# Designing a minibinder against a Rhodococcus monooxygenase

The target is an antibiotic biosynthesis monooxygenase from an unclassified Rhodococcus, and the sequence used may represent one domain of it.

Target sequence: MTATNTTIGYIVFHYPTQGRTSDLTHRVETAVAALRSTSGCITADSWVTPDDDAVVATGRWQSEEALEASFATCREQGVDFHFDERERQPRRTFKLRPTTHSDCP

The site centered on a long target loop running from Phe81 to Arg91, which mixes aromatic rings, acidic side chains and a proline. Beside it lay a helix carrying Phe71, Arg75 and Glu76, and strand residues including Tyr10 and His14. All structures and binding effects described here were computed, and none was measured.

Starting binder, 85 residues in three helices: NRLYRRLLRRERRLQRMIARVYEQMEQQQQQGQNQQQQQQQQQQERQLKRLYRRTRRTQRLIRIVARFMRRQNGGAAAADALAQA

Co-folded model of the target and the binder:
């Protein structure tokens, strides 16, 4: 039986080291742009919270398999996902299922 | 793979240690500065450099193990590492 693909959301909070929000934002923007170009990615966007407390990446993929493939492809292309001195604490990452409502999950 | 998961836990632990150092430094800034706080801040900066270095080393090992597992099983380990990015 062919499984029906379920759209999956993805959100990551990155926590910049003081004075490094601009550097971290650029890296996240680059990563998001690369993810957006992969097959199965519906959207990928980046944001900054008020007071520059976090740089946030969000996205939607056609399926969990597509999400995983997108990151694998980007890693093979050399996209920077490493944790380093630009970040002061662990990222918080959530995979999200759509709610029961929606024409657009 | 037990080694892969141990490395992921070690990386997470190192990142939490980094966060704790930053929390301590933030609390000290709220109390103002004196000579003892300046010496402690220098010690904390050296500790951070060591923790970031250890984190980079652990990440390299994770990549090595993930590539090995990908050759064996087609990418399952890479998916785990990606979920933390």
């Amino acid at each position: 039986m062919t499984a029906t693909n379920t759209t999956i959301g993805y959100i990551v909070f990155h926590y910049p080291t003081q004075g490094r929000t601009s550097d971290l934002t650029h890296r996240v923007e680059t990563a998001v742009a690369a993810l957006r170009s992969t097959s199965g990615c519906i959207t990928a966007d980046s944001w900054v919270t008020p007071d520059d407390d976090a740089v946030v990446a969000t996205g939607r993929w056609q399926s969990e398999e597509a999400l995983e493939a997108s990151f694998a492809t980007c890693r093979e292309q050399g996209v920077d996902f490493h944790f380093d001195e630009r970040e002061r604490q662990p990222r918080r990452t959530f995979k999200l299922r759509p709610t029961t409502h929606s024409d657009c999950p | 793979n037990r080694l892969y998961r141990r490395l992921l836990r070690r990386e997470r632990r190192l990142q939490r240690m980094i966060a704790r150092v930053y929390e301590q430094m933030e609390q000290q800034q709220q109390q103002g500065q004196n000579q003892q706080q300046q010496q402690q801040q220098q010690q904390q900066e050296r500790q951070l450099k060591r923790l970031y270095r250890r984190t980079r080393r652990t990440q390299r090992l994770i990549r090595i193990v993930a590539r090995f597992m990908r050759r064996q099983n087609g990418g399952a380990a890479a998916a785990d590492a990606l979920a933390q990015a």

The binder's first helix met the far end of the target loop, with Arg12, Gln15, Ala19 and Tyr22 arrayed along it. The second helix followed the stretch from target His82 to Glu87, using binder Tyr52, Arg56, Gln59 and Arg63. The binder's C-terminal end rested near target Glu68, Phe71 and Phe81.

## Design 1: T55V

T55V was predicted to bind more tightly than the starting design. In the binder's second helix, both threonine and valine only grazed target Phe83, while binder Ala85 lost its contact with target Phe81. The contacts do not explain the gain, but replacing a hydroxyl with a methyl may suit an aromatic neighbor, and valine adds almost no bulk. This design became the running best.

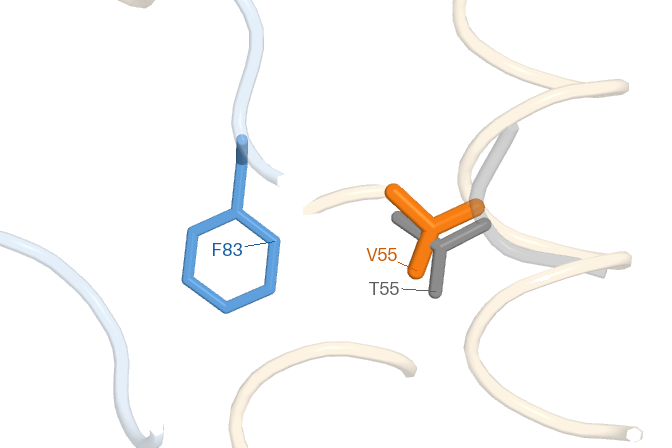
T55V beside target Phe83, with the old side chain in gray, the new one in orange and target residues in blue. Here and below, any dashes link polar atoms that lie close in one sampled model; the text counts only contacts that most of the models share.

## Design 2: R63D

The calculation favored R63D over the running best. Binder Arg63, in the second helix, had hydrogen-bonded to target His82 but also lay against target Arg75, bringing positive charges together. Aspartate kept a hydrogen bond to His82 without that pairing, and binder Ala85 regained target Phe81. Relief of charge repulsion is the likely explanation. The running best now carried T55V and R63D.

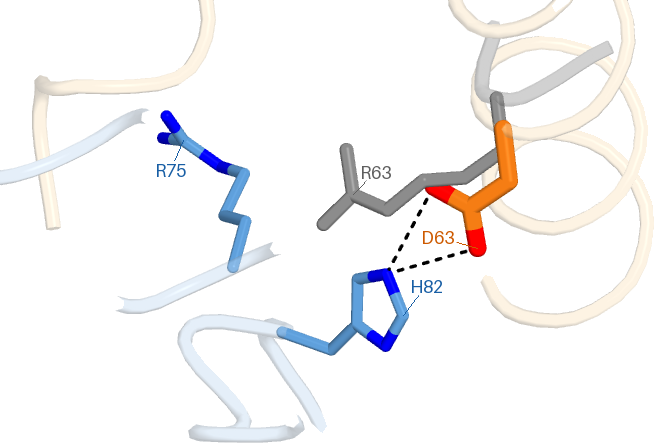
R63D with target Arg75 and His82.

## Design 3: R12H

R12H left predicted binding about the same. Arg12, in the binder's first helix, had rested against target Pro90 and hydrogen-bonded to the backbone of Arg91. Histidine kept the proline contact but lost the hydrogen bond, which apparently contributed little. The change was not carried forward.

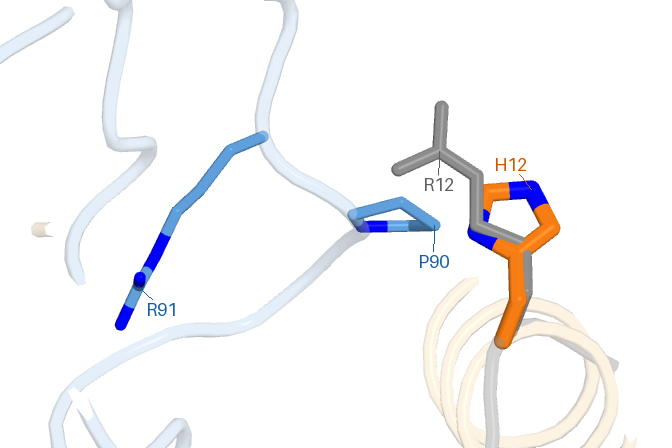
R12H with target Pro90 and Arg91.

## Design 4: D80E

The calculation was indifferent to D80E. Asp80, in the binder's third helix, had no consistent partner on the target. The longer glutamate came near target Glu68, a like charge, and binder Ala85 slipped off target Phe81. Neither shift had a clear net cost, and Asp80 stayed.

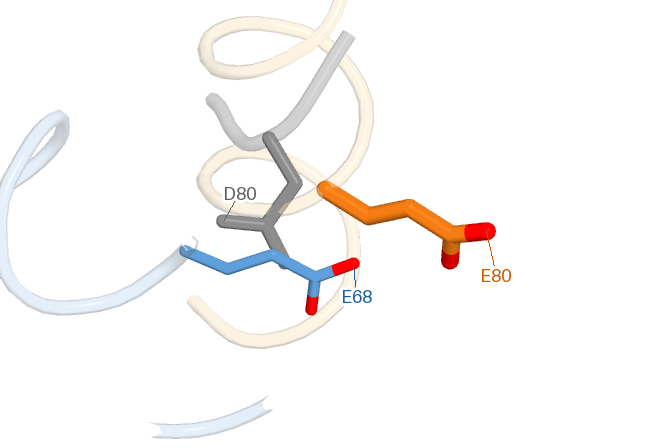
D80E with target Glu68.

## Design 5: V55F

V55F was expected to be a much weaker binder. Where binder Val55 had brushed target Phe83, phenylalanine left the complex without a reliable predicted arrangement, so its contacts could not be read. The space beside the loop probably accommodates a small branched side chain but not a ring. Valine was retained.

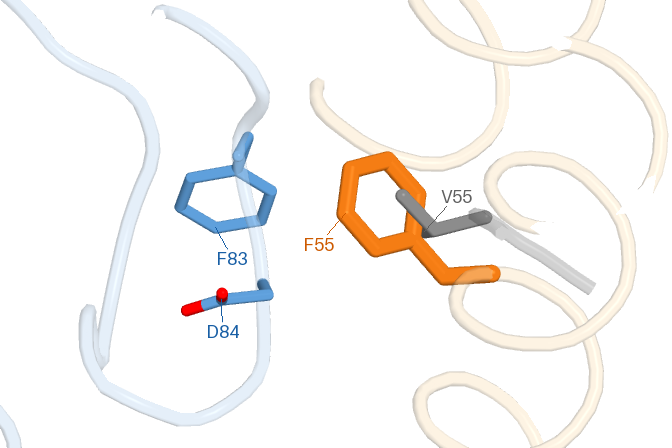
V55F with target Phe83 and Asp84.

## Design 6: R16E

With R16E, predicted binding was essentially unchanged. Arginine and glutamate at this first-helix position both made only glancing contact with target Pro90. Reversing the charge presumably mattered little because neither side chain had a charged partner on the target. The running best kept Arg16.

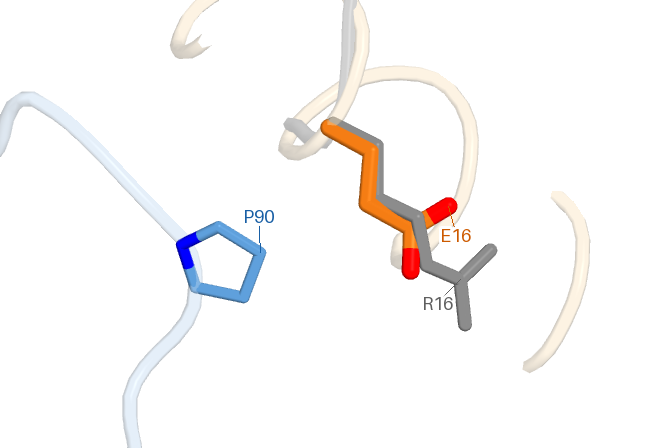
R16E with target Pro90.

## Design 7: A83L

A83L was neither favored nor disfavored by the calculation. Binder Ala83, in the third helix, had lightly touched target Phe71 and Arg75. Leucine lay against target Lys95 instead, and the backbone of binder Ala85 gained a hydrogen bond to target Tyr10. These new contacts brought no clear advantage, and the change was dropped.

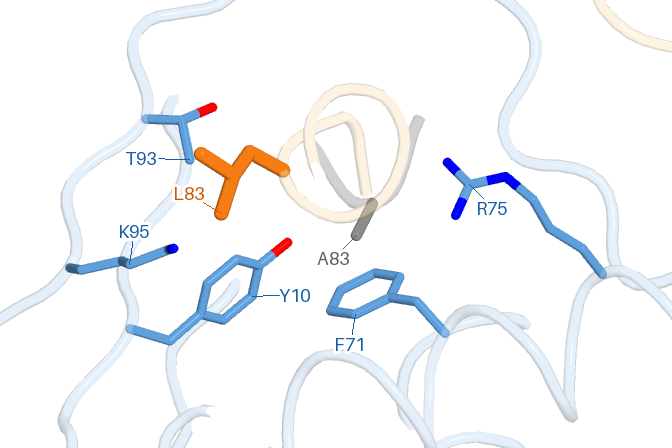
A83L with target Tyr10, Phe71, Arg75, Thr93 and Lys95.

## Design 8: N73G

N73G was predicted to bind about as well as the running best. Neither residue, in the loop before the binder's third helix, engaged the target consistently. Further along, binder Leu82 met target Tyr10 and binder Gln84 hydrogen-bonded to target Arg75, while binder Ala85 left target Phe81. Glycine's flexibility may have let this end resettle in an equivalent position. Asn73 remained.

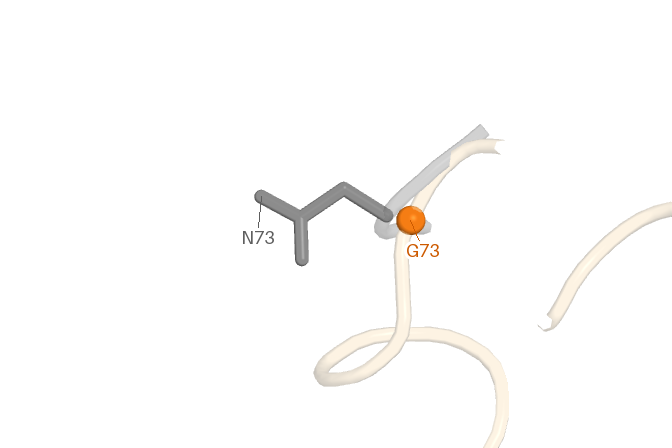
N73G, with no target residue near enough to be drawn.

## Design 9: Y52W

The calculation strongly disfavored Y52W. Tyr52, in the binder's second helix, had lain across target Phe83, Asp84 and Glu85 and hydrogen-bonded to the backbone of Glu87. With tryptophan, the binder could not be placed with confidence. The larger double ring may not fit this bend of the loop, and tyrosine was kept.

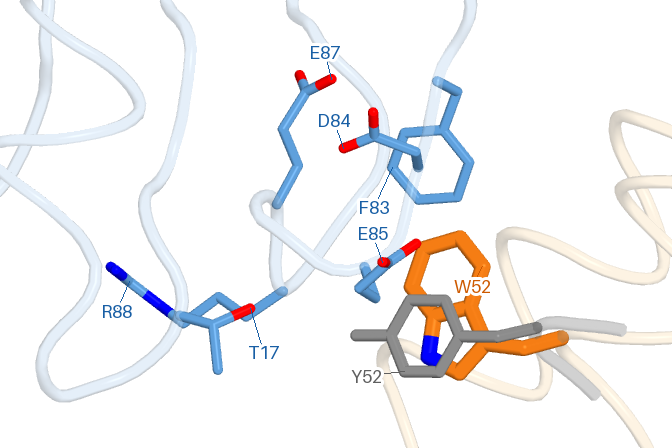
Y52W with target Thr17, Phe83, Asp84, Glu85, Glu87 and Arg88.

## Design 10: Q29R

Q29R made no appreciable difference to predicted binding. This position in the binder's first helix had no lasting target contact as either glutamine or arginine, so the added charge had no evident partner. The running best stood.

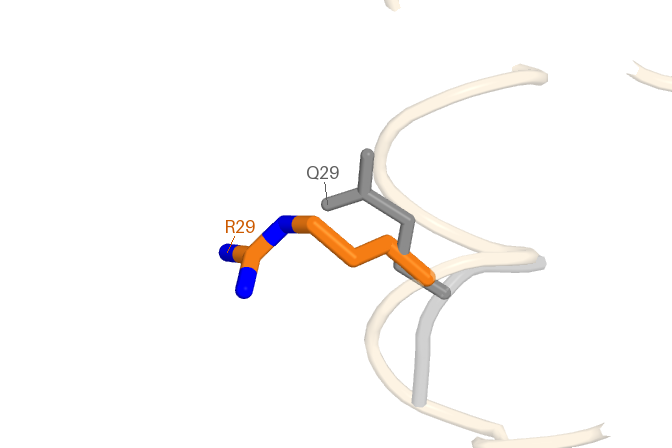
Q29R, with no target residue close enough to show.

## Design 11: A83G

A83G was expected to be a comparable binder to the running best. Removing the methyl of binder Ala83 ended its faint contacts with target Phe71 and Arg75. Since leucine had also been tolerated, this side chain seemed to bear little of the interface. Alanine stayed in place.

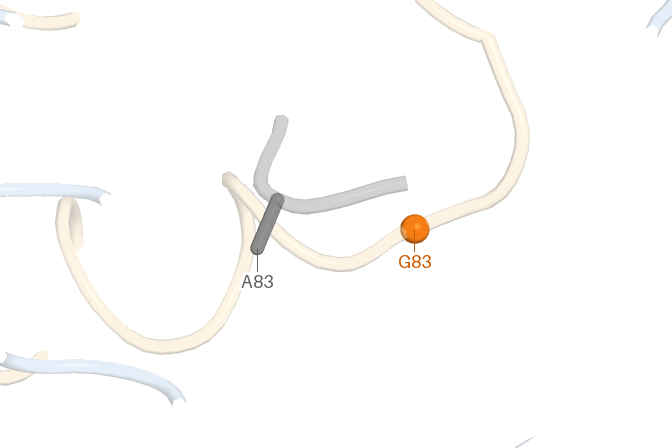
A83G, with the old binder laid onto the new pose and no target residue near enough to be drawn.

## Design 12: R12V

Predicted binding held level with R12V. Valine gave up both of binder Arg12's interactions, the contact with target Pro90 and the hydrogen bond to the Arg91 backbone. Together with the histidine result, this suggested that the position was dispensable despite its tidy contacts. The change was not adopted.

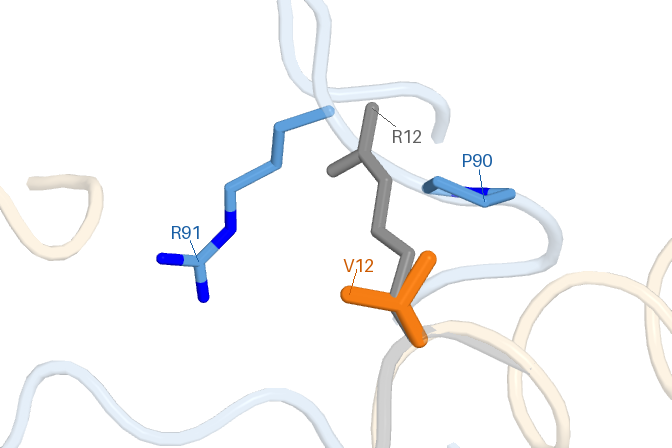
R12V with target Pro90 and Arg91.

## Design 13: Y52H

Y52H was predicted neither to strengthen nor to weaken binding appreciably. Histidine still lay against target Asp84 and Glu85, but it lost tyrosine's contact with Phe83 and the hydrogen bond to the Glu87 backbone. Binder Ala85 also left target Phe81. That hydrogen bond was evidently not essential, perhaps because a compact polar ring suits the acidic neighbors well enough. Tyr52 was retained.

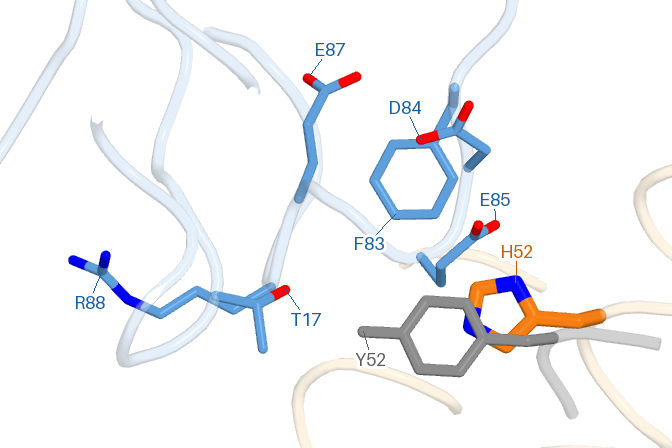
Y52H with target Thr17, Phe83, Asp84, Glu85, Glu87 and Arg88.

## Design 14: Q15M

Q15M was predicted to bind far more weakly. Gln15, in the binder's first helix, sat against target Phe83 and Pro90, and methionine touched the same residues, so the contacts do not account for the loss. The amide's shape or polarity may matter even between these nonpolar neighbors. The running best kept glutamine.

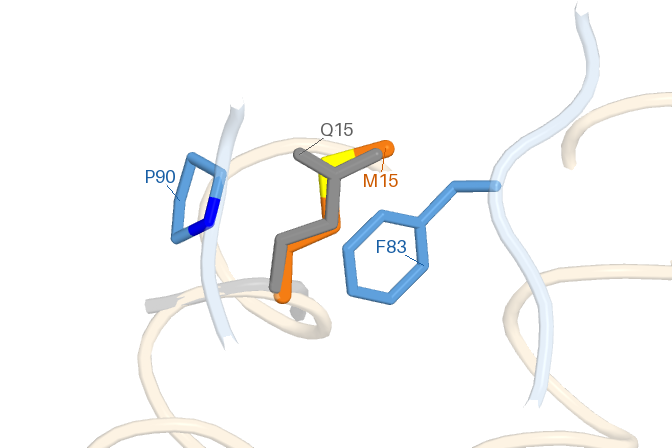
Q15M with target Phe83 and Pro90.

## Design 15: Y52F

Y52F was predicted to weaken binding greatly. Removing the hydroxyl of binder Tyr52 left no trustworthy model of the complex. Loss of the hydrogen bond to target Glu87 cannot be the whole story, because histidine had lost it too. A reading that fits tryptophan, histidine and phenylalanine alike is that this acidic bend prefers a ring that is both polar and modest in size. The change was discarded.

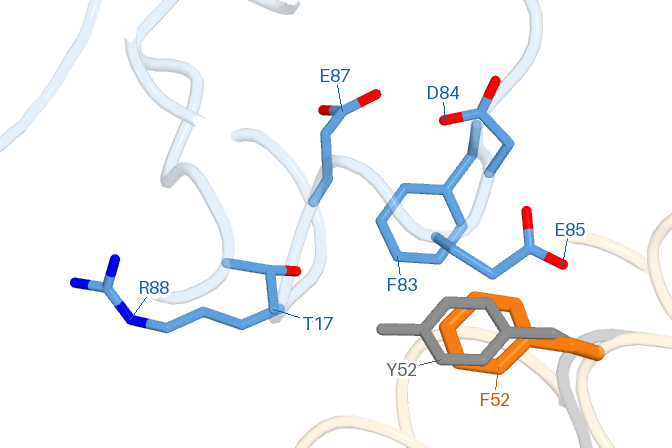
Y52F with target Thr17, Phe83, Asp84, Glu85, Glu87 and Arg88.

## Design 16: A79E

The calculation put A79E on a par with the running best. Ala79, in the binder's third helix, had made no regular target contact, and glutamate only skimmed target Glu68. Binder Leu82 picked up target Tyr10 as binder Ala85 lost target Phe81, another apparently even exchange at this end. Ala79 was kept.

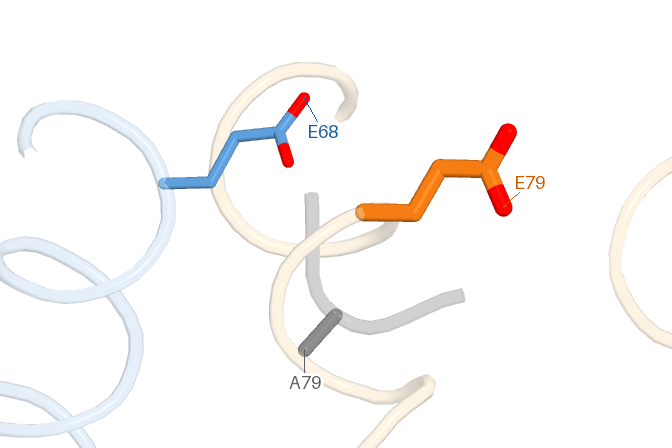
A79E with target Glu68, the old binder laid onto the new pose.

## Design 17: Q15F

Q15F was heavily disfavored by the calculation. With phenylalanine replacing binder Gln15 against target Phe83 and Pro90, the binder's placement became uncertain. Bulk may have contributed, but the slimmer methionine had also fared badly, which points to a preference for glutamine's polar amide. Gln15 stayed.

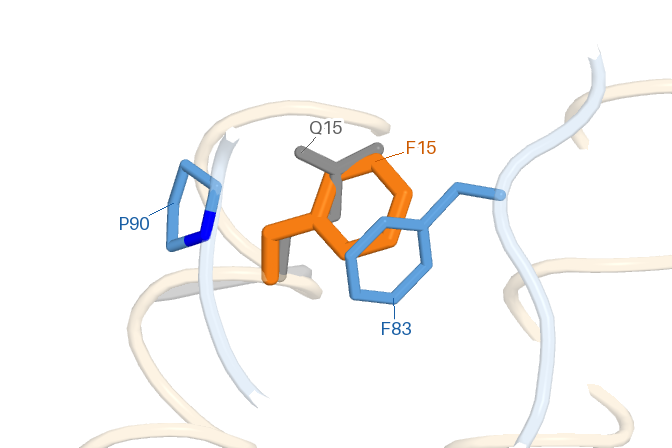
Q15F with target Phe83 and Pro90, the variant laid onto the earlier design's pose.

## Design 18: A79G

A79G was predicted to bind much as the running best did. Unlike alanine, glycine came just within reach of target Glu68. Binder Ala81 gained a backbone hydrogen bond to Glu68 and a contact with target Phe71, binder Leu82 met target Lys95, and binder Ala85 lost target Phe81. The third helix again seemed able to shift without benefit, and the change was set aside.

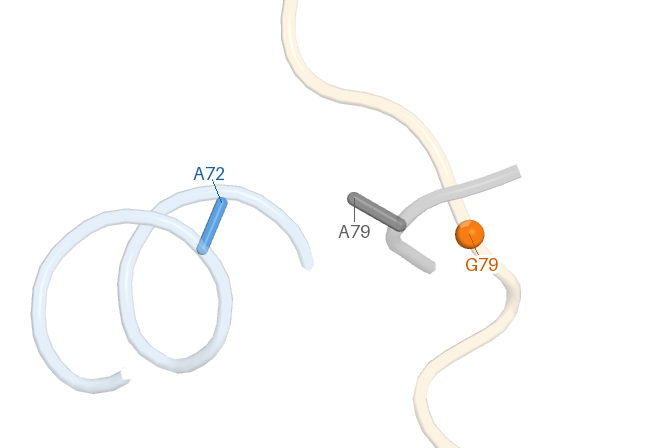
A79G with target Ala72.

## Design 19: L82Q

L82Q had no clear effect on predicted binding. Binder Leu82, in the third helix, had only brushed target Arg75. Glutamine lay against that arginine and hydrogen-bonded to it, while binder Ala85 lost target Phe81. A hydrogen bond at the edge of an interface competes with water, which may explain the lack of gain. Leucine remained.

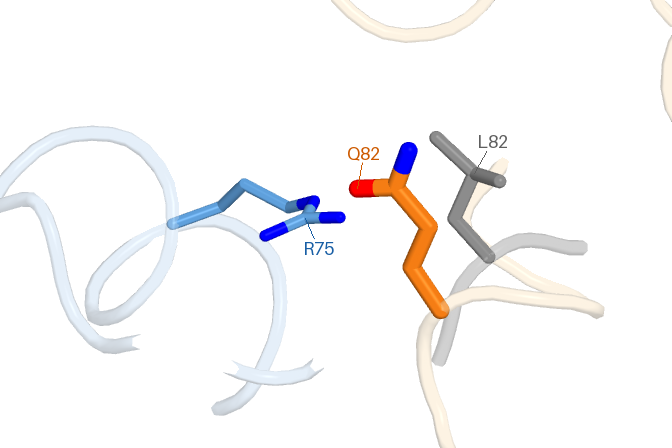
L82Q with target Arg75.

## The overall best design

The best was design 2, carrying T55V and R63D. It was predicted to bind far more tightly than the starting design, with a confidently modelled interface.

Final sequence: NRLYRRLLRRERRLQRMIARVYEQMEQQQQQGQNQQQQQQQQQQERQLKRLYRRVRRTQRLIDIVARFMRRQNGGAAAADALAQA

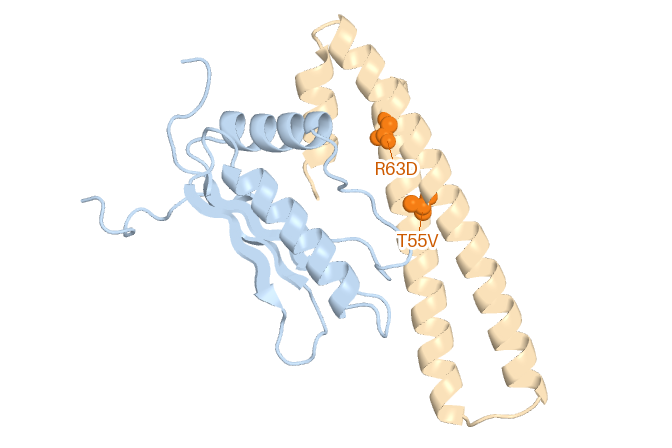
The whole final complex, with the target in pale blue, the binder in pale orange and the side chains that differ from the start as orange spheres.

## What this target wants from a binder

The predictions favored a binder whose first two helices fit closely along the target loop from His82 to Pro90. At binder position 15, against target Phe83 and Pro90, they favored glutamine over methionine or phenylalanine. At position 52, beside target Asp84 and Glu85, they favored tyrosine or histidine over phenylalanine or tryptophan. Position 55 did best with small, nonpolar valine. At position 63 they favored aspartate, which bonded to target His82 without setting a positive charge beside target Arg75.

Other binder residues completed the modelled interface but were never varied. Ala19 met target Gln89, Tyr22 lay against Thr17 and Arg88, Arg56 formed a salt bridge with Glu85, and Gln59 touched His82 and hydrogen-bonded to the Phe83 backbone. Binder Ala85 made a backbone hydrogen bond to target His14 and a contact with Phe81, the latter often lost without a net penalty.

Binder positions 12, 16, 29 and 73 and the third helix tolerated every change tried, and extra contacts there brought no predicted gain. The predictions argued mainly against large nonpolar side chains at positions 15, 52 and 55, and against arginine facing target Arg75 from position 63.